User: The only phenylalanine in this target site sits among lysines and other polar or charged side chains, which makes it an odd landmark for a binder to aim at. The target is a nucleotidyltransferase substrate binding protein of the HI0074 family, from Pseudomonadota, and the binder is a 92-residue miniprotein.
Target sequence: MSKINLKLEKFHKTFMTLEDIYLKPTTEDRAYIDATIQRFEFTFELAWKFLKEYFSQKGTVLHYPKEVIKEAFVAAIINDESLWIYMLTDRNMTSHTYDKKLADEIYNRIRNYVPELKKLLNIIDLKI
Starting binder sequence: DEFEEEDDDDDDDFDLEELNDFLFNYLIDKLSYNSKSSVSSIISLLEKLKKQASPEQSEEISFQIDLAKTNPSSATFVVYNVYWLIDDDDDD

Structure prediction before any mutation:
Amino acid sequence: MSKINLKLEKFHKTFMTLEDIYLKPTTEDRAYIDATIQRFEFTFELAWKFLKEYFSQKGTVLHYPKEVIKEAFVAAIINDESLWIYMLTDRNMTSHTYDKKLADEIYNRIRNYVPELKKLLNIIDLKI
Amino acid sequence: DEFEEEDDDDDDDFDLEELNDFLFNYLIDKLSYNSKSSVSSIISLLEKLKKQASPEQSEEISFQIDLAKTNPSSATFVVYNVYWLIDDDDDD
């Protein structure tokens, strides 16, 4: 299996775990909030690294998520660069989610992120 | 020989990338809620990775193993960190 197809498969599998949980009712122990944030972080990381590999195989070597996001927007693979920058900012903040207020804010924003991540999967599936 | 218990079977057939794919599979299984993969089984896998990793990676994997042993609830976080440690090195 090619490196790009393996990365796509990992992104897709991880996204499905996020999609499965992000709308489930929260509980007082916060287990679904914490799990949703963890799955978001993993899914976003796999998504931008998939895009990095995608561009690398087309001859464009990029090292940083912001560069990859910009290139994906230029290539019309994503349509909302600002939303992807918000995701990147929240990915960077996930190491601080022992702060419950921050965790709640990120958790609430993930409802906007899941559809955007799904759009990427749908676009890539059509091109592959 | 069949007599060497410590070497017996776990290192023989898998390279570093394959071991890291087992870490990915652990993460997916753990995220599936019904997973009951044990902390001891994941520590065994991490020690196999440590044996094949570069000296700098091995030092970090050792720290992560110690974290998982002292805080078993951190096992998924530990595996996540080691997965990316190995996967990110492949990008350069």
How does the starting design meet that site, and how solid is the evidence?

Reply: The phenylalanine is the target's Phe42. In the starting model, binder helices 2 and 5 lay Phe24, Leu27, Tyr80, Tyr83 and Trp84 against it, while binder aspartates pair with target lysines around it. Structures and binding outcomes here are all computed; no experiment has tested them. The starting design is the first reference, and a variant replaces it only if it is predicted to bind better.

User: Trial 1 combines Phe24→Ser + Ile28→Thr + Asp87→Glu. Would the binder be expected to hold the target more firmly?

Reply: No, much less firmly, by prediction. In the reference, Phe24 packs on the target's Lys10, Lys13 and Phe42, Ile28 on Thr14, and Asp87 forms a salt bridge with Lys7. The variant's placement is too uncertain to read new contacts. Ser and Thr offer less greasy surface, a likely cost, but the swaps are not separated. The reference stays.

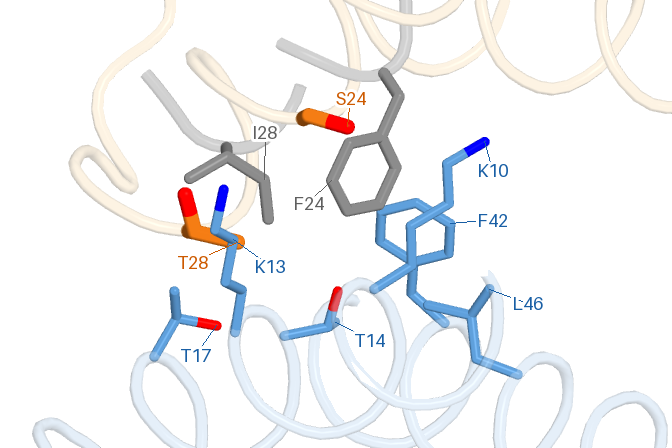
Phe24→Ser and Ile28→Thr, old side chains gray and new ones orange, near the target's Lys10, Lys13, Thr14 and Phe42 in blue, with the variant laid onto the earlier pose. Each close-up shows one of several predicted models, with close polar atoms joined by dashes; the text follows the consensus of the predictions, so the two can differ.

User: Trial 2 pairs Phe24→His + Tyr80→Phe. Is the variant predicted to lose or gain affinity relative to the reference?

Reply: It loses affinity, by a large predicted margin. Tyr80, on helix 5, packs on the target's Glu41 and Phe42 before the swap. Afterward the model gives no reliable docking, so neither new side chain can be assigned contacts. His is more polar than Phe, which may hurt at position 24, but this pair cannot show which swap matters.

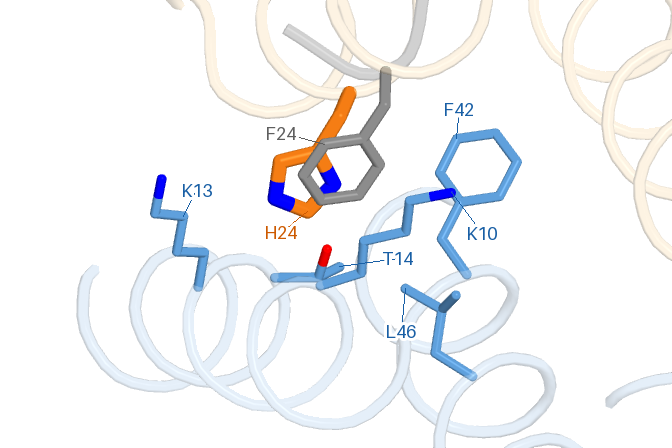
Phe24→His near the target's Lys10, Lys13, Thr14, Phe42 and Leu46.

User: Trial 3 moves to the far part of helix 5 with Trp84→Ile + Asp87→Gln + Asp90→Leu. How is it predicted to stack up against the reference on binding?

Reply: Ahead of it. Yet the contacts look thinner: Trp84 packs on the target's Phe42, Glu45, Leu46 and Lys49, while Ile84 only grazes them. Gln87 and Leu90 replace salt bridges to Lys7 and Lys3 with faint touches, and Asp91 loses its salt bridge to Lys52. The contacts do not explain the gain. All three swaps carry forward into the new reference.

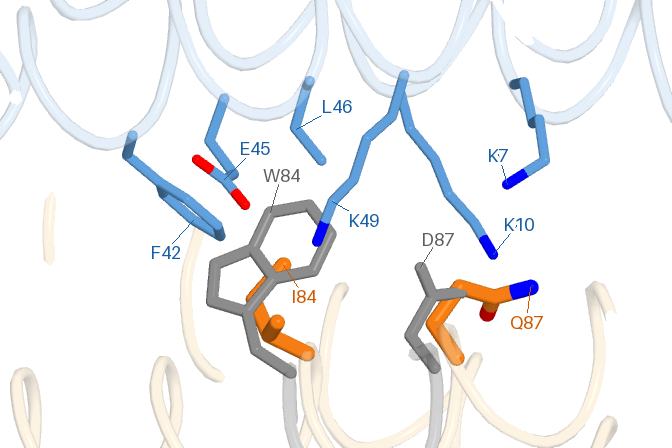
Trp84→Ile and Asp87→Gln near the target's Lys7, Lys10, Phe42, Glu45, Leu46 and Lys49.

User: Trial 4 makes Phe24→His alone. Is it predicted to be an improvement on the reference?

Reply: No, a large step backward. The swap removes Phe24's packing on the target's Lys10, Lys13 and Phe42, and the model cannot settle where the variant sits. With nothing else altered, the predicted loss belongs to this swap, at least in this reference. His's greater polarity is a plausible reason.

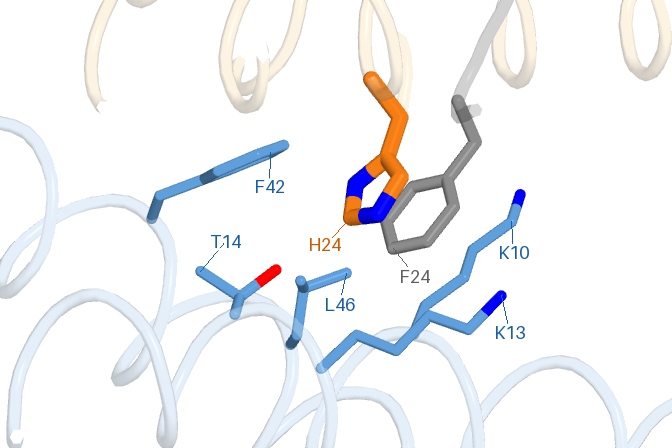
Phe24→His, made alone, near the target's Lys10, Lys13, Thr14, Phe42 and Leu46.

User: Trial 5 joins Asp21→Glu + Tyr83→Lys. Does the variant gain or lose predicted affinity for the target?

Reply: It loses a great deal. Asp21, on helix 2, forms a salt bridge with the target's Lys10, and Tyr83, on helix 5, hydrogen-bonds to that same lysine and packs on Phe42. No dependable pose emerges for the variant. Lys83 would bring positive charge toward Lys10, a probable penalty, though Asp21→Glu may contribute too.

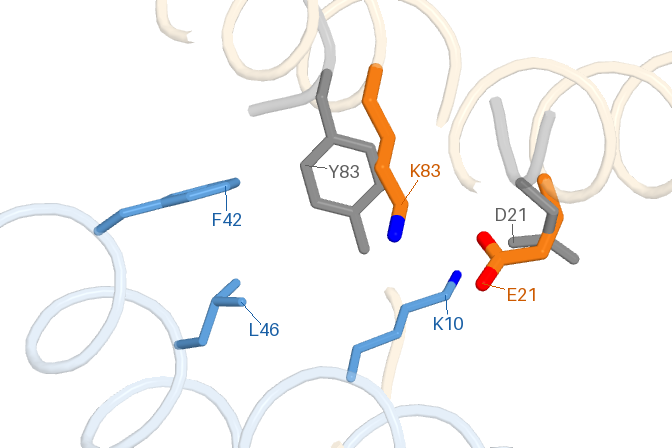
Asp21→Glu and Tyr83→Lys near the target's Lys10, Phe42 and Leu46, with the variant laid onto the earlier pose.

User: Trial 6 is Asp91→Glu. Would the binder be expected to hold on more firmly?

Reply: No, far less firmly in the prediction. In the current reference, Asp91 near the end of helix 5 forms salt bridges with the target's Lys3 and Lys7. Glu keeps the negative charge but is longer, so length may matter here. The variant's pose is too doubtful to confirm that.

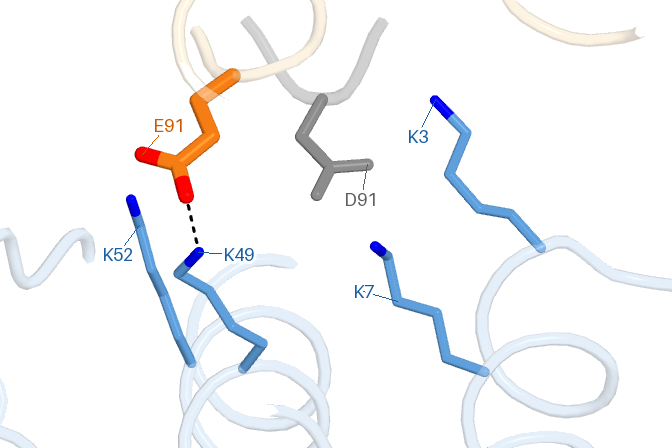
Asp91→Glu near the target's Lys3, Lys7, Lys49 and Lys52.

User: Trial 7 applies Asn25→Leu + Leu27→Phe, both on helix 2. Is affinity predicted to fall or rise relative to the reference?

Reply: It falls, plainly but not drastically. Position 25 has no steady target contact before or after. Leu27 and its replacement Phe27 both pack on the target's Phe42. Nearby, Tyr83 gains packing on Lys10 while Phe24 loses Lys13. The bulkier Phe27 may disturb its neighbors, but the two swaps are not separated.

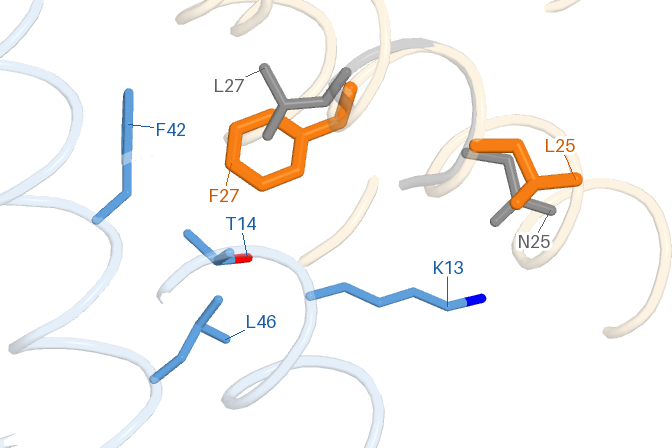
Asn25→Leu and Leu27→Phe near the target's Lys13, Thr14, Phe42 and Leu46.

User: Trial 8 tests Leu31→Lys + Asp91→Met. How should it compare with the reference on binding?

Reply: Far behind it, by prediction. On helix 2, Leu31 packs on the target's Thr17, and its backbone hydrogen-bonds to Arg39; Asp91 still pairs with Lys3 and Lys7. The variant yields no trustworthy pose. Lys31 adds positive charge near Arg39 and Met91 removes negative charge near the lysines, so both swaps could plausibly hurt.

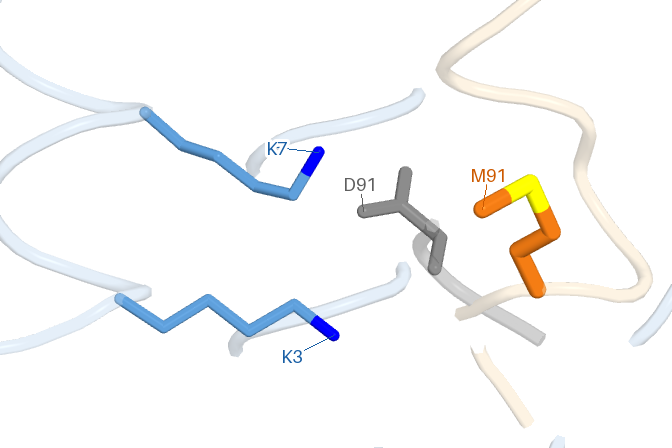
Asp91→Met near the target's Lys3 and Lys7, with the variant laid onto the earlier pose.

User: Trial 9 is Phe77→His, on helix 5. Is it predicted to improve on the reference?

Reply: Yes, an improvement. Phe77 makes only slight contact with the target's Gln38. His77 hydrogen-bonds to Gln38 and Glu41 and packs on Gln38 and Phe42. A polar ring probably suits these mixed neighbors better than a purely greasy one. His77 carries forward.

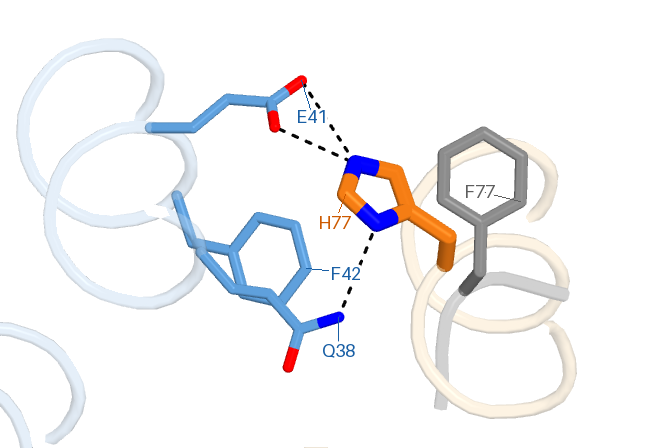
Phe77→His near the target's Gln38, Glu41 and Phe42.

User: Trial 10 takes that position further, with His77→Gln + Tyr80→Phe. Does predicted affinity go up or down?

Reply: It goes up. Gln77 keeps packing on the target's Phe42 but shows neither of His77's hydrogen bonds in this model. Phe80 holds Tyr80's packing on Phe42 and Glu45 and adds Leu46. Losing a polar hydroxyl near Leu46 may help, though the pair shares the credit. Both swaps join the reference.

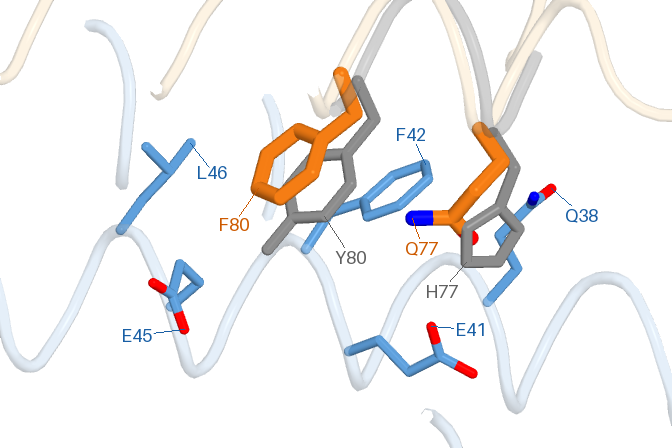
His77→Gln and Tyr80→Phe near the target's Gln38, Glu41, Phe42, Glu45 and Leu46.

User: Trial 11 combines Thr76→Pro + Tyr83→Phe on helix 5. Would the binder be expected to grip more firmly?

Reply: Yes, more firmly. Thr76 packs on the target's Gln38 and Phe42, whereas Pro76 hardly meets them. Phe83 packs on Lys10 just as Tyr83 does. The listed contacts therefore do not account for the predicted gain, and the swaps are not separated. Both are kept.

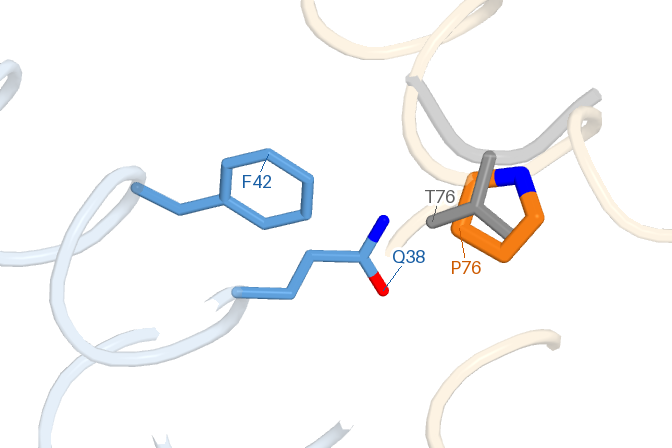
Thr76→Pro near the target's Gln38 and Phe42.

User: Trial 12 is Phe24→Trp + Leu31→Glu + Tyr33→Glu. Is it predicted to lose or gain affinity?

Reply: It loses heavily. In the reference, Phe24 packs on the target's Lys10, Lys13 and Leu46; Leu31 packs on Thr17, Arg39 and Phe42, with its backbone hydrogen bond to Arg39; and Tyr33, in a loop, packs on Lys24. The variant's docking is unresolved. Replacing greasy Leu31 with charged Glu may cost packing, but Trp24 or Glu33 could equally be involved.

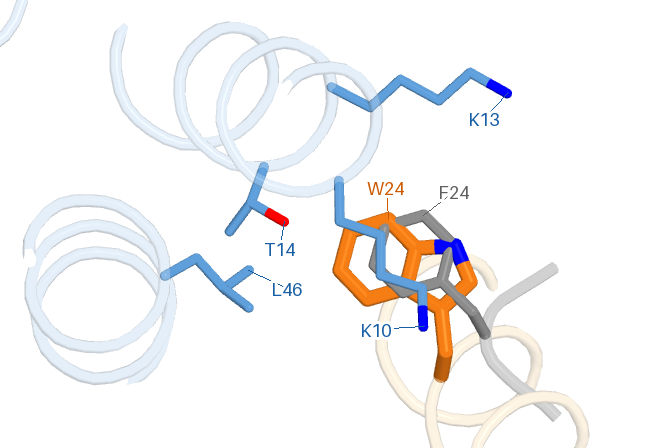
Phe24→Trp near the target's Lys10, Lys13, Thr14 and Leu46.

User: Trial 13 puts tyrosines at two sites, Phe24→Tyr + Phe80→Tyr. How is it predicted to rank against the reference?

Reply: Far behind. Tyr24's side chain hydrogen-bonds to the backbone of the target's Lys10 and to Thr14, and still packs on Lys10, but contact with Lys13 and Leu46 goes. Tyr80 keeps Phe42 and Glu45 and also loses Leu46. Added hydroxyls probably fit poorly beside greasy Leu46; the new hydrogen bonds do not make up for it in the prediction.

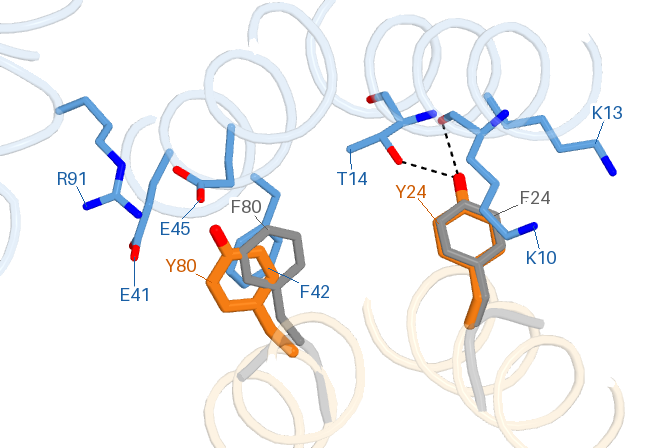
Phe24→Tyr and Phe80→Tyr near the target's Lys10, Lys13, Thr14, Glu41, Phe42, Glu45 and Arg91.

User: Trial 14 is Asp1→Ser, at the binder's loose start. Is it predicted to be an improvement?

Reply: No, roughly equal. Neither Asp1 nor Ser1 has a steady target contact, which fits the small effect. Asp91 loses its packing on the target's Lys3, with no clear predicted cost. The reference is unchanged.

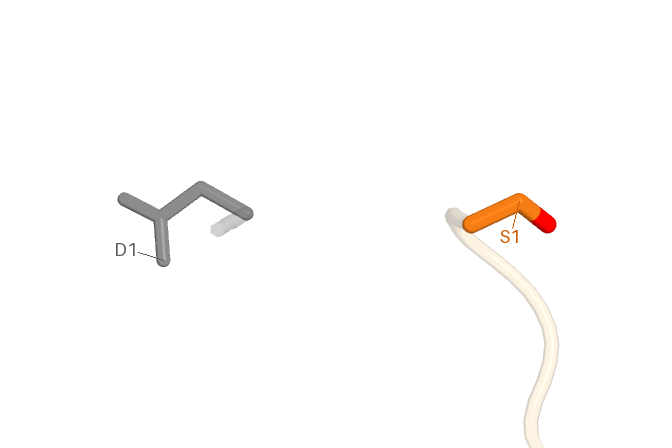
Asp1→Ser, with the old binder laid onto the new pose and no target residue close enough to be drawn.

User: Trial 15 brings together Leu31→Val + Gln77→Ile + Asp88→Glu. Does the variant gain or lose predicted affinity?

Reply: It loses a large amount. Val31 keeps packing on the target's Thr17 and the backbone hydrogen bond to Arg39, but drops packing on Arg39 and Phe42. Ile77 still packs on Phe42 but loses Gln77's hydrogen bond to Glu41. Glu88 preserves the salt bridge to Lys49. Elsewhere, Phe24 gains Thr14 and Asp91 loses packing on Lys3. The smaller Val and nonpolar Ile are likely suspects, not separable ones.

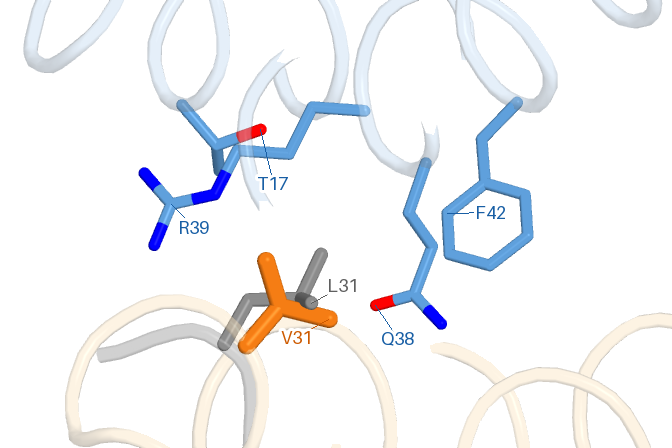
Leu31→Val near the target's Thr17, Gln38, Arg39 and Phe42.

User: Trial 16 returns to histidine with Asp7→Ser + Phe24→His. Would the binder be expected to hold more firmly?

Reply: No, about as firmly as before. Position 7 lacks steady contact either way. His24's side chain hydrogen-bonds to the backbone of the target's Lys10 and to Thr14, and packs on Lys10, while contact with Lys13 and Leu46 is lost. Phe83 gains Leu46; Ile84 loses Glu45. These exchanges may balance, but they do not reveal why His24 fares so much worse in Trial 4's reference. Neither swap is adopted.

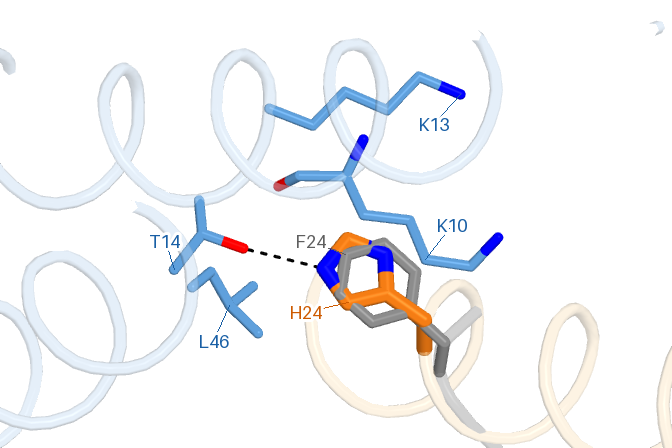
Phe24→His near the target's Lys10, Lys13, Thr14 and Leu46.

User: Trial 17 uses Tyr33→Gly + Leu46→Met + Gln77→Arg, all on the binder. Is affinity predicted to shift either way?

Reply: Neither gain nor loss of note. Gly33 gives up Tyr33's packing on the target's Lys24, and the binder's own position 46 has no steady contact before or after. Arg77 trades Gln77's hydrogen bond to Glu41 and packing on Phe42 for a salt bridge to Glu41, a sensible pairing of opposite charges. Asp91's backbone gains a hydrogen bond to Lys3. The reference stands.

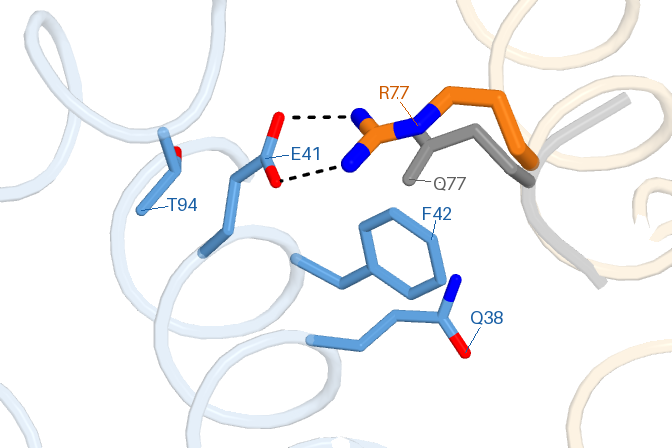
Gln77→Arg near the target's Gln38, Glu41, Phe42 and Thr94.

User: Which design is the overall best, and how does it differ from the start?

Reply: It is the reference set in Trial 11, predicted to bind far better than the start. It carries Thr76→Pro, Phe77→Gln, Tyr80→Phe, Tyr83→Phe, Trp84→Ile, Asp87→Gln and Asp90→Leu.
Final binder sequence: DEFEEEDDDDDDDFDLEELNDFLFNYLIDKLSYNSKSSVSSIISLLEKLKKQASPEQSEEISFQIDLAKTNPSSAPQVVFNVFILIQDDLDD

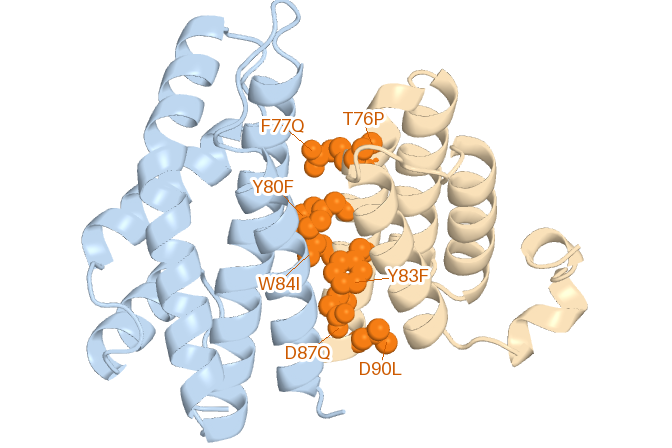
The whole final complex, target pale blue and binder pale orange, with side chains that differ from the start as orange spheres.

User: What does this target want from a binder?

Reply: The predictions favor a greasy core ringed by well-placed charge. On helix 2, Phe24 and Leu31 are best kept: Ser, Trp and Tyr at 24, and Lys, Glu and Val at 31, all appear in much weaker variants, though always alongside other swaps. His24 is the exception, poor alone early on but level later beside Asp7→Ser. Leu27 looks preferable to Phe, with the same caution about shared swaps.

On helix 5, Phe80 and Phe83 suit the patch around the target's Phe42, Leu46 and Lys10. Position 77 favors a polar side chain that can reach Glu41: His beats Phe on its own, and Gln and Arg both appear in variants that hold up.

For charge, Asp91 facing Lys3 and Lys7 is the clearest case, since even Glu is predicted to be much worse. Asp21 and Asp88 pair with Lys10 and Lys49, but their own importance is not isolated. More acid is not automatically better, because the variant replacing Asp87 and Asp90 improves. What to avoid is positive charge facing the lysines or Arg39, and polar groups pressed against Leu46. Positions without steady contact, such as 1 and 7, appear more forgiving.